A tryptophan on a strand of the target, a DUF3304 domain-containing protein from Pseudomonas, touches three residues of a nanobody's CDR3 loop.

Target: MYLVITHWDIALPTVNVHYSKAGRDEFRYIWNVQDRIYKGGMLPGGGAMDNGVLFPDDEFFMEFSWWSNKGGRNHCISITPKWPNTDIYLDADGNIDMRKESGTDADRLKECQWDLAKP

Starting nanobody: QVQLVESGGGSVQAGGSLRLSCAASGSTNPFGTMAWFRQAPGKGREGVAVISDKTYYADAVKGRFTISQDNAKNTLYLQMNSLKPEDTAMYYCAAQLNEVISPIAFFEEFYDYWGQGTQVTVSS

A model of the two together, with the target as the first chain:
């Protein structure tokens, strides 16, 4: 039974960050997904995407950090992905739009913590 | 345009001390985050100490190393006490305009500005 499940090409859940067209800055970013580091950039109207896992355990972590190329404080969010996708909408200033009507899956998000035990 | 230049490296006996300096040139504004990284032979570059809103240290150096900053001169320091042979590495100064609020400050991918490095050698 489980061999069929592990052989099946099931699409991994996606996590999608949507950056407002009304933005002015490029935001550079880092994904930290189970200690795999990915960097990139998003222009106004663009975004970022990565995959979650099908069967996360209690030790799963996925963090997304982003900052303006013009300085300021970085942003960070911890994500618990849901199937088939988790969506996060950033406003023109790069803040997460936490309103229910925005489409942001706010129940899947929590603040990043600075944990010295996890570099 | 912007340059970071490390100094203060050298050879020292185990148990000794060194003070590294990193001077920024070509910039008039303080960076939001600065850090020291190190790379031992045959290893990847690892974060050692970070200064932003607070100071943060890798476990291996906690209690022995102190990061500090002189904003009036745009100079970053690393005071290294109780040095061990394991601290032998090329030490790099790194900087980012943004202030950090997450552990990405220990990832070299966060930093846009880098020095050329200064060698620290600790003999037993």
């Amino acid at each position: 039974m489980y061999l069929v499940i592990t052989h099946w090409d099931i699409a991994l859940p996606t996590v999608n960050v949507h950056y407002s067209k009304a933005g002015r800055d490029e935001f550079r970013y880092i994904w930290n997904v189970q200690d795999r580091i990915y960097k990139g950039g998003m222009l106004p109207g663009g975004g970022a995407m990565d995959n979650g896992v099908l069967f996360p355990d209690d030790e799963f972590f996925m963090e997304f950090s982003w900052w303006s190329n013009k300085g300021g404080r970085n942003h960070c969010i911890s994500i618990t992905p849901k199937w088939p996708n988790t969506d996060i909408y950033l406003d023109a200033d790069g803040n997460i739009d936490m309103r229910k009507e925005s489409g942001t899956d706010a129940d899947r998000l929590k603040e990043c913590q600075w944990d010295l035990a996890k570099p | 345009q912007v340059q970071l230049v490390e100094s203060g490296g050298g050879s020292v006996q185990a148990g000794g001390s060194l003070r590294l300096s990193c001077a920024a040139s070509g910039s008039t504004n303080p960076f939001g985050t600065m850090a020291w990284f190190r790379q031992a032979p045959g290893k990847g570059r690892e974060g050692v100490a970070v200064i932003s809103d607070k100071t943060y240290y890798a476990d291996a150096v906690k209690g022995r190393f102190t990061i500090s900053q002189d904003n009036a001169k745009n100079t970053l320091y690393l005071q290294m006490n109780s040095l061990k042979p394991e601290d032998t590495a090329m030490y790099y100064c790194a900087a980012q305009l943004n202030e950090v609020i997450s552990p990405i400050a220990f990832f070299e991918e966060f930093y846009d500005y880098w020095g050329q490095g200064t060698q620290v050698t600790v003999s037993s």

All structures and outcomes here are computed by structure prediction, not measured. Numbering runs sequentially along each chain, without an antibody scheme. Substitutions are made in the parent, the best nanobody so far, and carry forward only where stated.

## Design 1

Binder Pro30 in CDR1 makes no stable contact, and Gln96 in CDR3 grazes target Trp67. How does P30I/Q96N affect binding?

Result: It probably underperforms the parent. Both positions remain peripheral, but binder Asn98 loses its hydrogen bond to the target's Gly71 backbone, suggesting a disturbed loop.

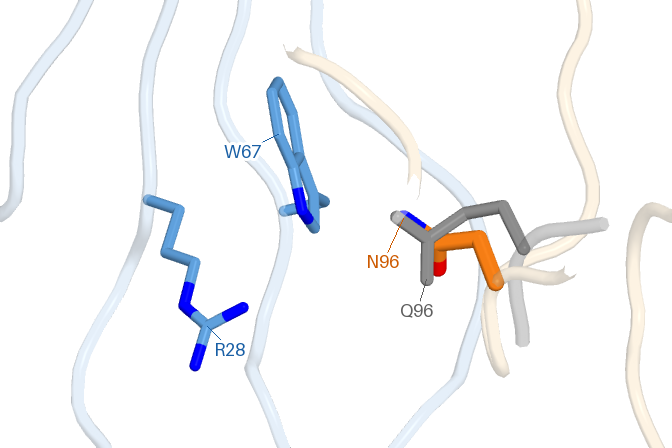
Q96N near target Arg28 and Trp67, with the old side chain gray, the new orange and target residues blue. In every panel, a dashed line is a polar contact in that particular model; the text follows the consensus of the predictions, so the two can differ.

## Design 2

Binder Tyr56 in CDR2 rests against target Trp114 and Leu116, while Leu97 in CDR3 brushes target Asn69 and Gly71. Is Y56F/L97F an upgrade?

Result: No, it is a predicted downgrade. The binder cannot be placed reliably, so contacts offer no explanation.

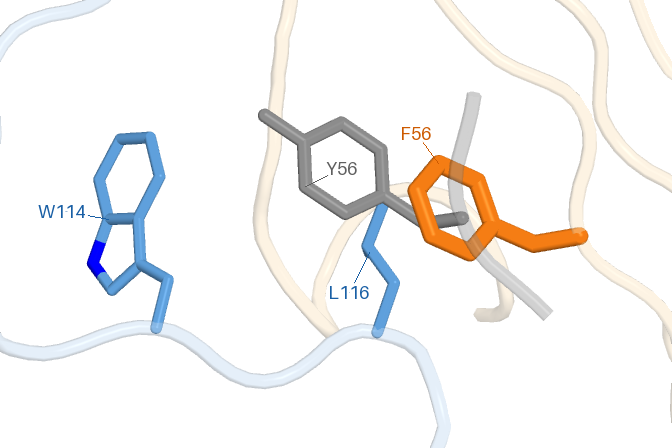
Y56F beside target Trp114 and Leu116.

## Design 3

In CDR3, Glu99 pairs backbones with target Gly72 and Asn74, and Asp112 forms a salt bridge with target Arg28. Which binds more tightly, E99Y/D112E or the parent?

Result: The parent is predicted to. Tyr99 preserves the pairing, but Glu112 loses the bridge, perhaps because the longer side chain misplaces its charge.

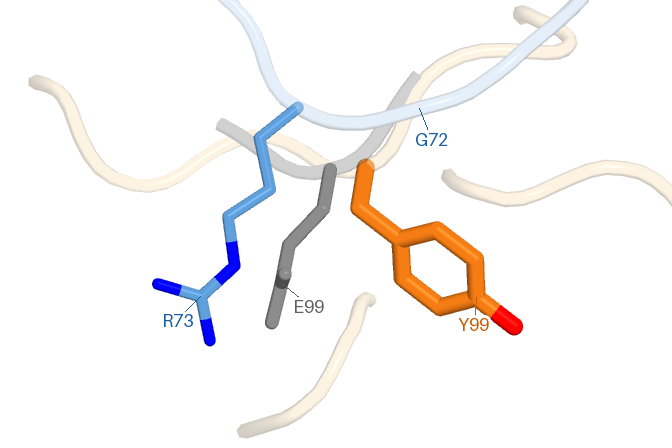
E99Y beside target Gly72 and Arg73.

## Design 4

In CDR3, Phe107 lies against target Asn32 and Ile37, and Phe110 against target Trp67. How does F107G/F110L fare?

Result: It probably falls far below the parent. No reliable placement emerges. Removing two rings plausibly strips away packing against the target's strands.

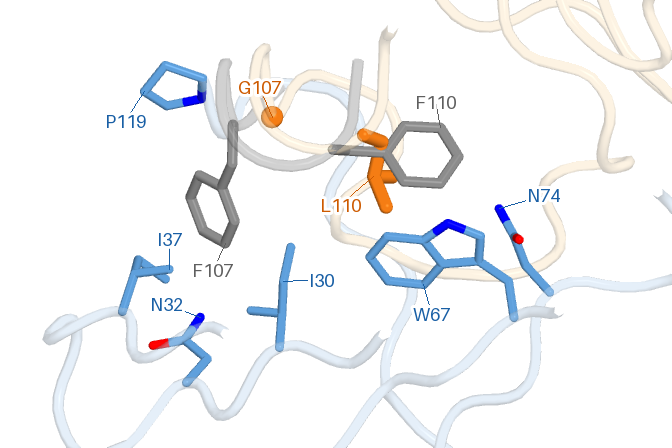
F107G/F110L near target Ile30, Asn32, Ile37 and Trp67.

## Design 5

CDR3 residues Val100 and Ser102 touch target Asn74 and Cys76, respectively. Is V100H/S102L an upgrade?

Result: No, the prediction is a downgrade. His100 only skims Asn74, Leu102 meets target Trp114, and binder Glu99 loses its backbone pairing despite gaining another bond to Asn74. Added bulk may displace the loop.

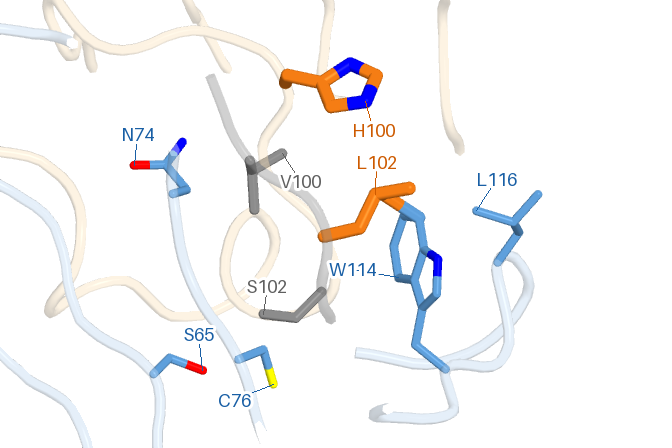
V100H/S102L near target Asn74, Cys76 and Trp114.

## Design 6

Binder Val100 touches target Asn74, and Pro103, also in CDR3, leans on target Trp114. Which binds more tightly, V100S/P103R or the parent?

Result: The variant is predicted to, and becomes the parent. Ser100 hydrogen-bonds to Asn74, which binder Ile104 now touches too. Arg103 forms a salt bridge with target Glu63 and contacts target Pro119. Either new polar pairing could explain the gain.

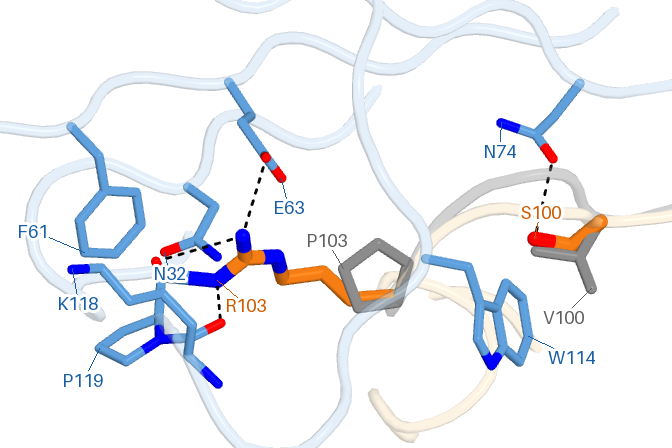
V100S/P103R near target Glu63, Asn74, Trp114 and Pro119.

## Design 7

Binder Ser102 now hydrogen-bonds to target Asn74 alongside Cys76, while Glu109 in CDR3 lies across target Ile30, Ile37 and Lys39. What does S102R/E109S do to binding?

Result: It probably underperforms the parent badly, with no dependable docked structure. Arginine may crowd its site, while serine may sacrifice packing.

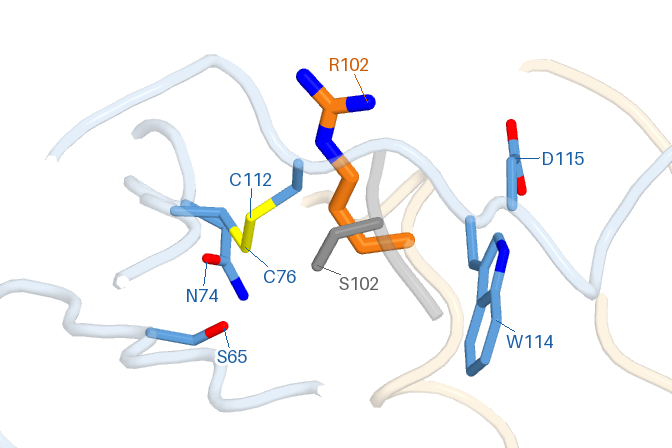
S102R near target Ser65, Asn74, Cys76 and Trp114.

## Design 8

Binder Ser100 and Ser102 both hydrogen-bond to target Asn74. Is S100Y/S102T an upgrade?

Result: No, it is a large predicted downgrade. Tyr100 contacts target Asn74 and His75, and Thr102 contacts target Cys76 and Trp114. Both hydrogen bonds vanish, as do binder Glu99's backbone pairing and its salt bridge with target Arg73. Extra packing seems a poor trade for this network.

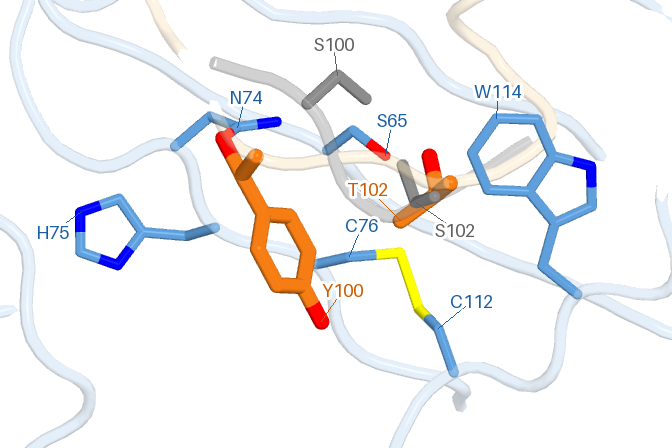
S100Y/S102T near target Asn74, His75, Cys76 and Trp114.

## Design 9

Binder Phe107 sits against target Asn32 and Ile37. Which binds more tightly, F107Y or the parent?

Result: F107Y is predicted to, and carries forward. Tyr107 keeps both contacts, adds target Ile30 and Pro119, and hydrogen-bonds to Asn32. The hydroxyl likely satisfies a polar neighbor while the ring still covers the hydrophobic patch.

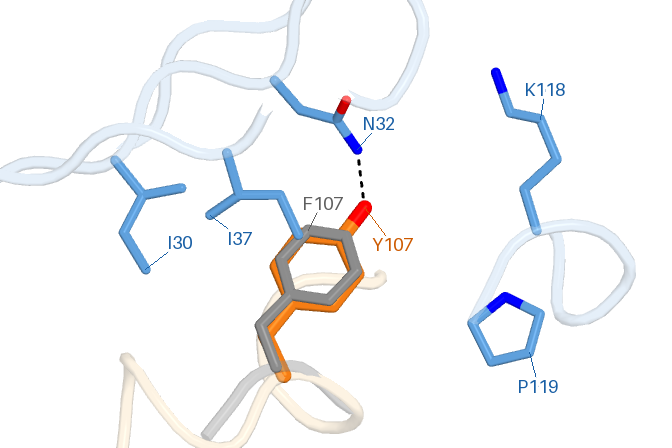
F107Y near target Ile30, Asn32, Ile37 and Pro119.

## Design 10

Binder Tyr56 touches target Trp114, and Phe106 in CDR3 touches target Trp114 and Leu116. How does Y56L/F106I fare?

Result: It probably trails the parent. Leu56 retains its contact, but Ile106 disengages. Binder Tyr107 gains a hydrogen bond to target Asp35, while binder Ser100 and Ser102 lose theirs to target Asn74. The lost rings may have braced the loop.

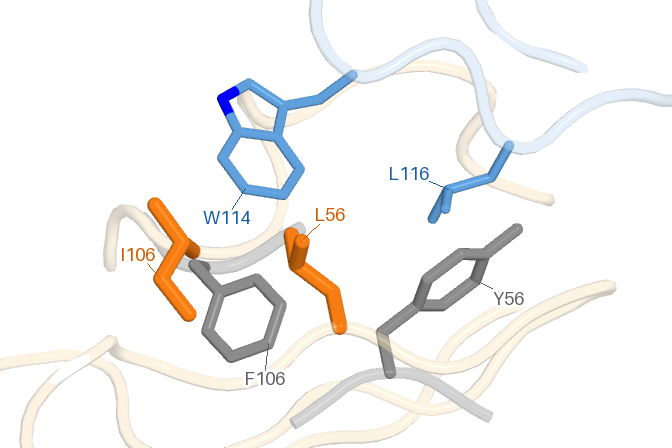
Y56L/F106I beside target Trp114 and Leu116.

## Design 11

Binder Tyr107 hydrogen-bonds to target Asn32 and contacts target Ile30, Ile37 and Pro119. Is Y107G an upgrade?

Result: No, predicted binding drops sharply. Gly107 has no lasting contact, the binder shifts, and both serine bonds to target Asn74 disappear. The ring appears to anchor CDR3.

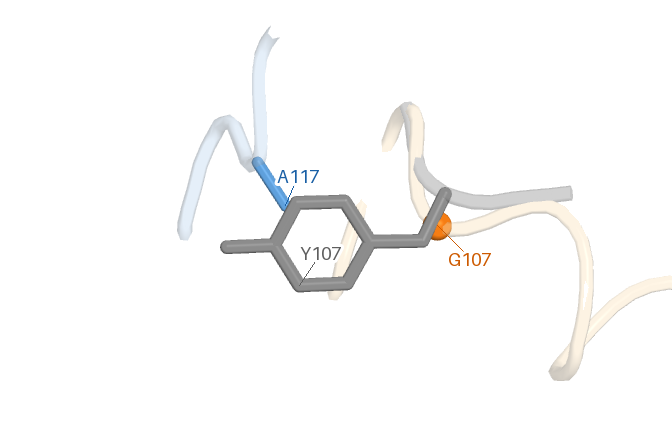
Y107G near target Ala117, with the old binder overlaid on the new pose.

## Design 12

Binder Arg103 forms a salt bridge with target Glu63 and contacts target Phe61 and Gln113; binder Phe110 meets target Trp67. Which binds more tightly, R103Q/F110V or the parent?

Result: The parent, by a wide predicted margin. Gln103 hydrogen-bonds to Glu63 and touches target Trp114. Val110 still reaches Trp67, but binder Asn98 no longer does. Losing the charge, the ring or both may be responsible.

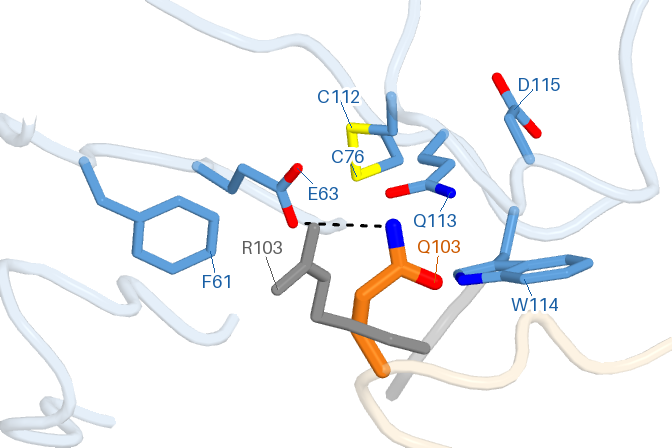
R103Q near target Phe61, Glu63, Gln113 and Trp114.

## Design 13

Binder Tyr57 in CDR2 grazes target Leu116, and binder Glu109 rests on target Ile37 and Lys39. How does Y57H/E109L affect binding?

Result: It probably outperforms the parent, and both substitutions carry forward. His57 has no stable contact. Leu109 spans target Ile37, Tyr38 and Lys39, its backbone hydrogen-bonding to Lys39. Binder Asp112 gains a salt bridge with that lysine, and binder Leu97 settles against target Gly71. Leucine may suit this strand's nonpolar surface, though its effect is not isolated.

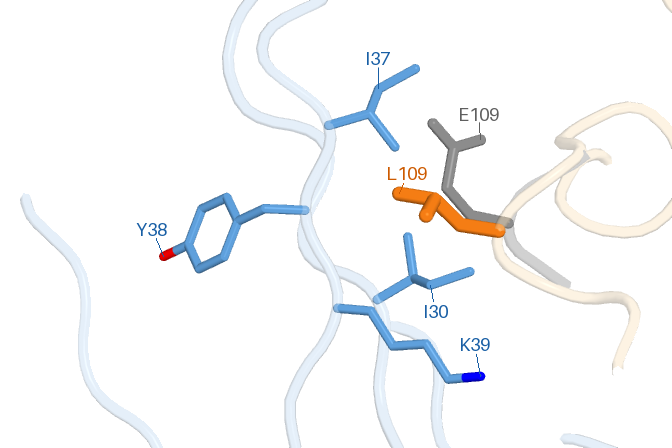
E109L near target Ile30, Ile37, Tyr38 and Lys39.

## Design 14

Binder Tyr56 contacts target Leu116, while binder Arg103 pairs with target Glu63 beside Trp114. Is Y56D/R103Y an upgrade?

Result: No, it is a steep predicted downgrade. Asp56 hydrogen-bonds to the target's Ala117 backbone but approaches target Asp115. Tyr103 hydrogen-bonds to target Asn32 and Glu63. Charge repulsion and the lost salt bridge may outweigh these bonds.

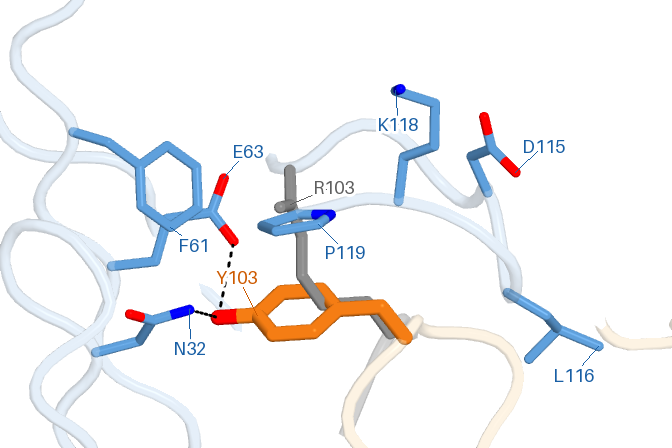
R103Y near target Asn32, Glu63, Lys118 and Pro119.

## Design 15

Binder Tyr56 and Phe110 touch target Leu116 and Trp67, respectively. Which binds more tightly, Y56R/F110Y or the parent?

Result: The prediction strongly favors the parent. Arg56 moves to target Trp114 and Tyr110 stays on Trp67, but binder Leu97 and Ser100 lose their links to target Gly71 and Asn74. Either substitution could unsettle CDR3.

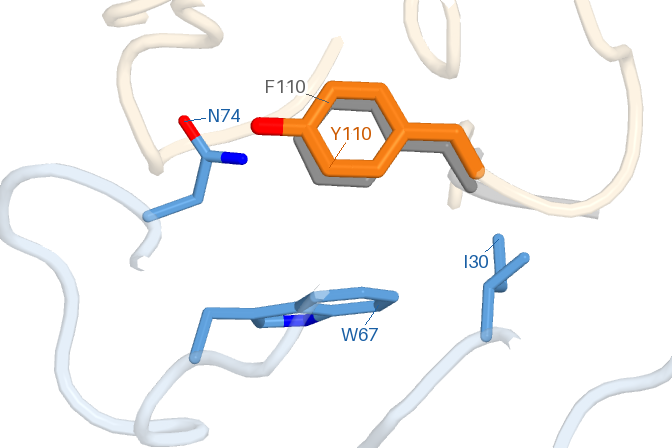
F110Y near target Ile30, Trp67 and Asn74.

## Design 16

In CDR3, Asn98 hydrogen-bonds to the target backbone at Ser68, Gly71 and Gly72. Binder Ile101 rests on target Arg73, its backbone bonding to target Asn74. How does N98Q/I101T fare?

Result: It probably falls far short of the parent. Gln98 still touches target Trp67 and Gly71 but loses all three bonds, and Thr101 makes only glancing contacts. Glutamine may be too long and threonine too small.

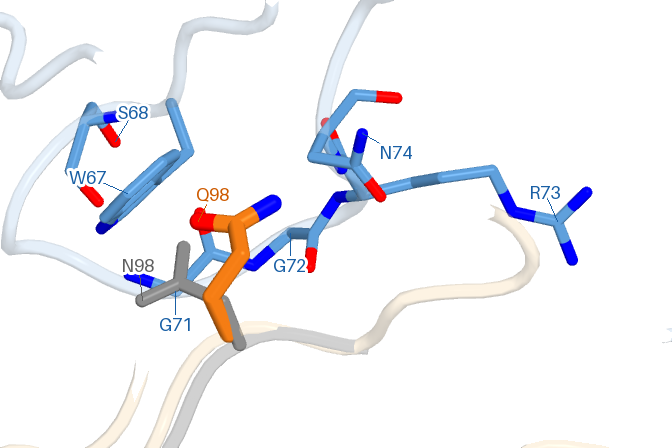
N98Q near target Trp67, Ser68, Gly71 and Gly72.

## Design 17

Binder Phe110 lies against target Trp67. Is F110W an upgrade?

Result: No, it is a large predicted downgrade. Trp110 keeps Trp67 and reaches target Ile30, but binder Ile104 loses Ile30, and binder Leu97 and Glu99 also lose packing. The bigger ring likely crowds the loop.

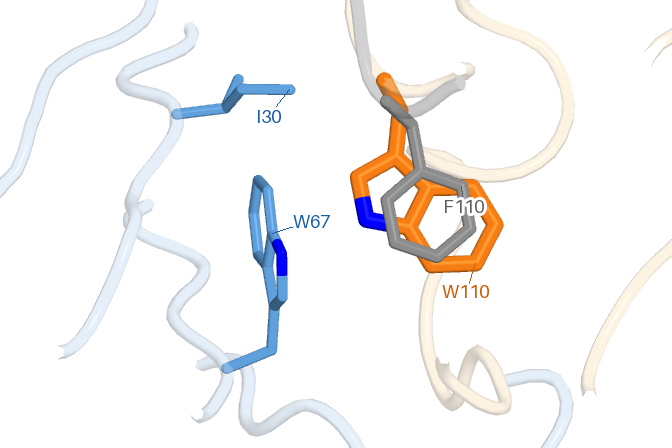
F110W beside target Ile30 and Trp67.

## What the target wants

The best overall is Design 13, carrying Y57H/V100S/P103R/F107Y/E109L. Its interface is confidently modelled, and its predicted binding is far better than the starting nanobody's.

Final nanobody: QVQLVESGGGSVQAGGSLRLSCAASGSTNPFGTMAWFRQAPGKGREGVAVISDKTYHADAVKGRFTISQDNAKNTLYLQMNSLKPEDTAMYYCAAQLNESISRIAFYELFYDYWGQGTQVTVSS

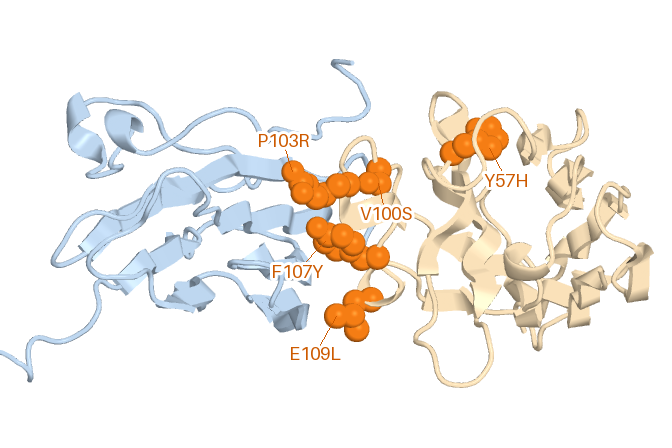
The final complex, with the target pale blue, the binder pale orange and side chains changed from the start as orange spheres.

The predictions favor an interface carried by CDR3. Along the target's Gly71 to Asn74 loop, they favor compact hydrogen-bonding residues, binder Asn98, Ser100 and Ser102, with Glu99 pairing backbones and Ile101 against target Arg73. Charges are matched: binder Arg103 meets target Glu63, and binder Asp112 meets target Arg28 and Lys39.

Across the target's strands, they favor closely fitted packing from binder Ile104, Tyr107, Leu109 and Phe110. Single substitutions give the clearest evidence, supporting tyrosine at 107 and phenylalanine over tryptophan at 110. Other preferences rest on paired substitutions or contacts alone, including keeping binder Tyr56 and Phe106.

The predictions disfavor removing the ring at binder position 107, resizing 110, lengthening 98 or 112, adding bulk at 100 or 102, and neutralizing 103. New contacts that come at the cost of the loop's hydrogen-bond network are not expected to pay off.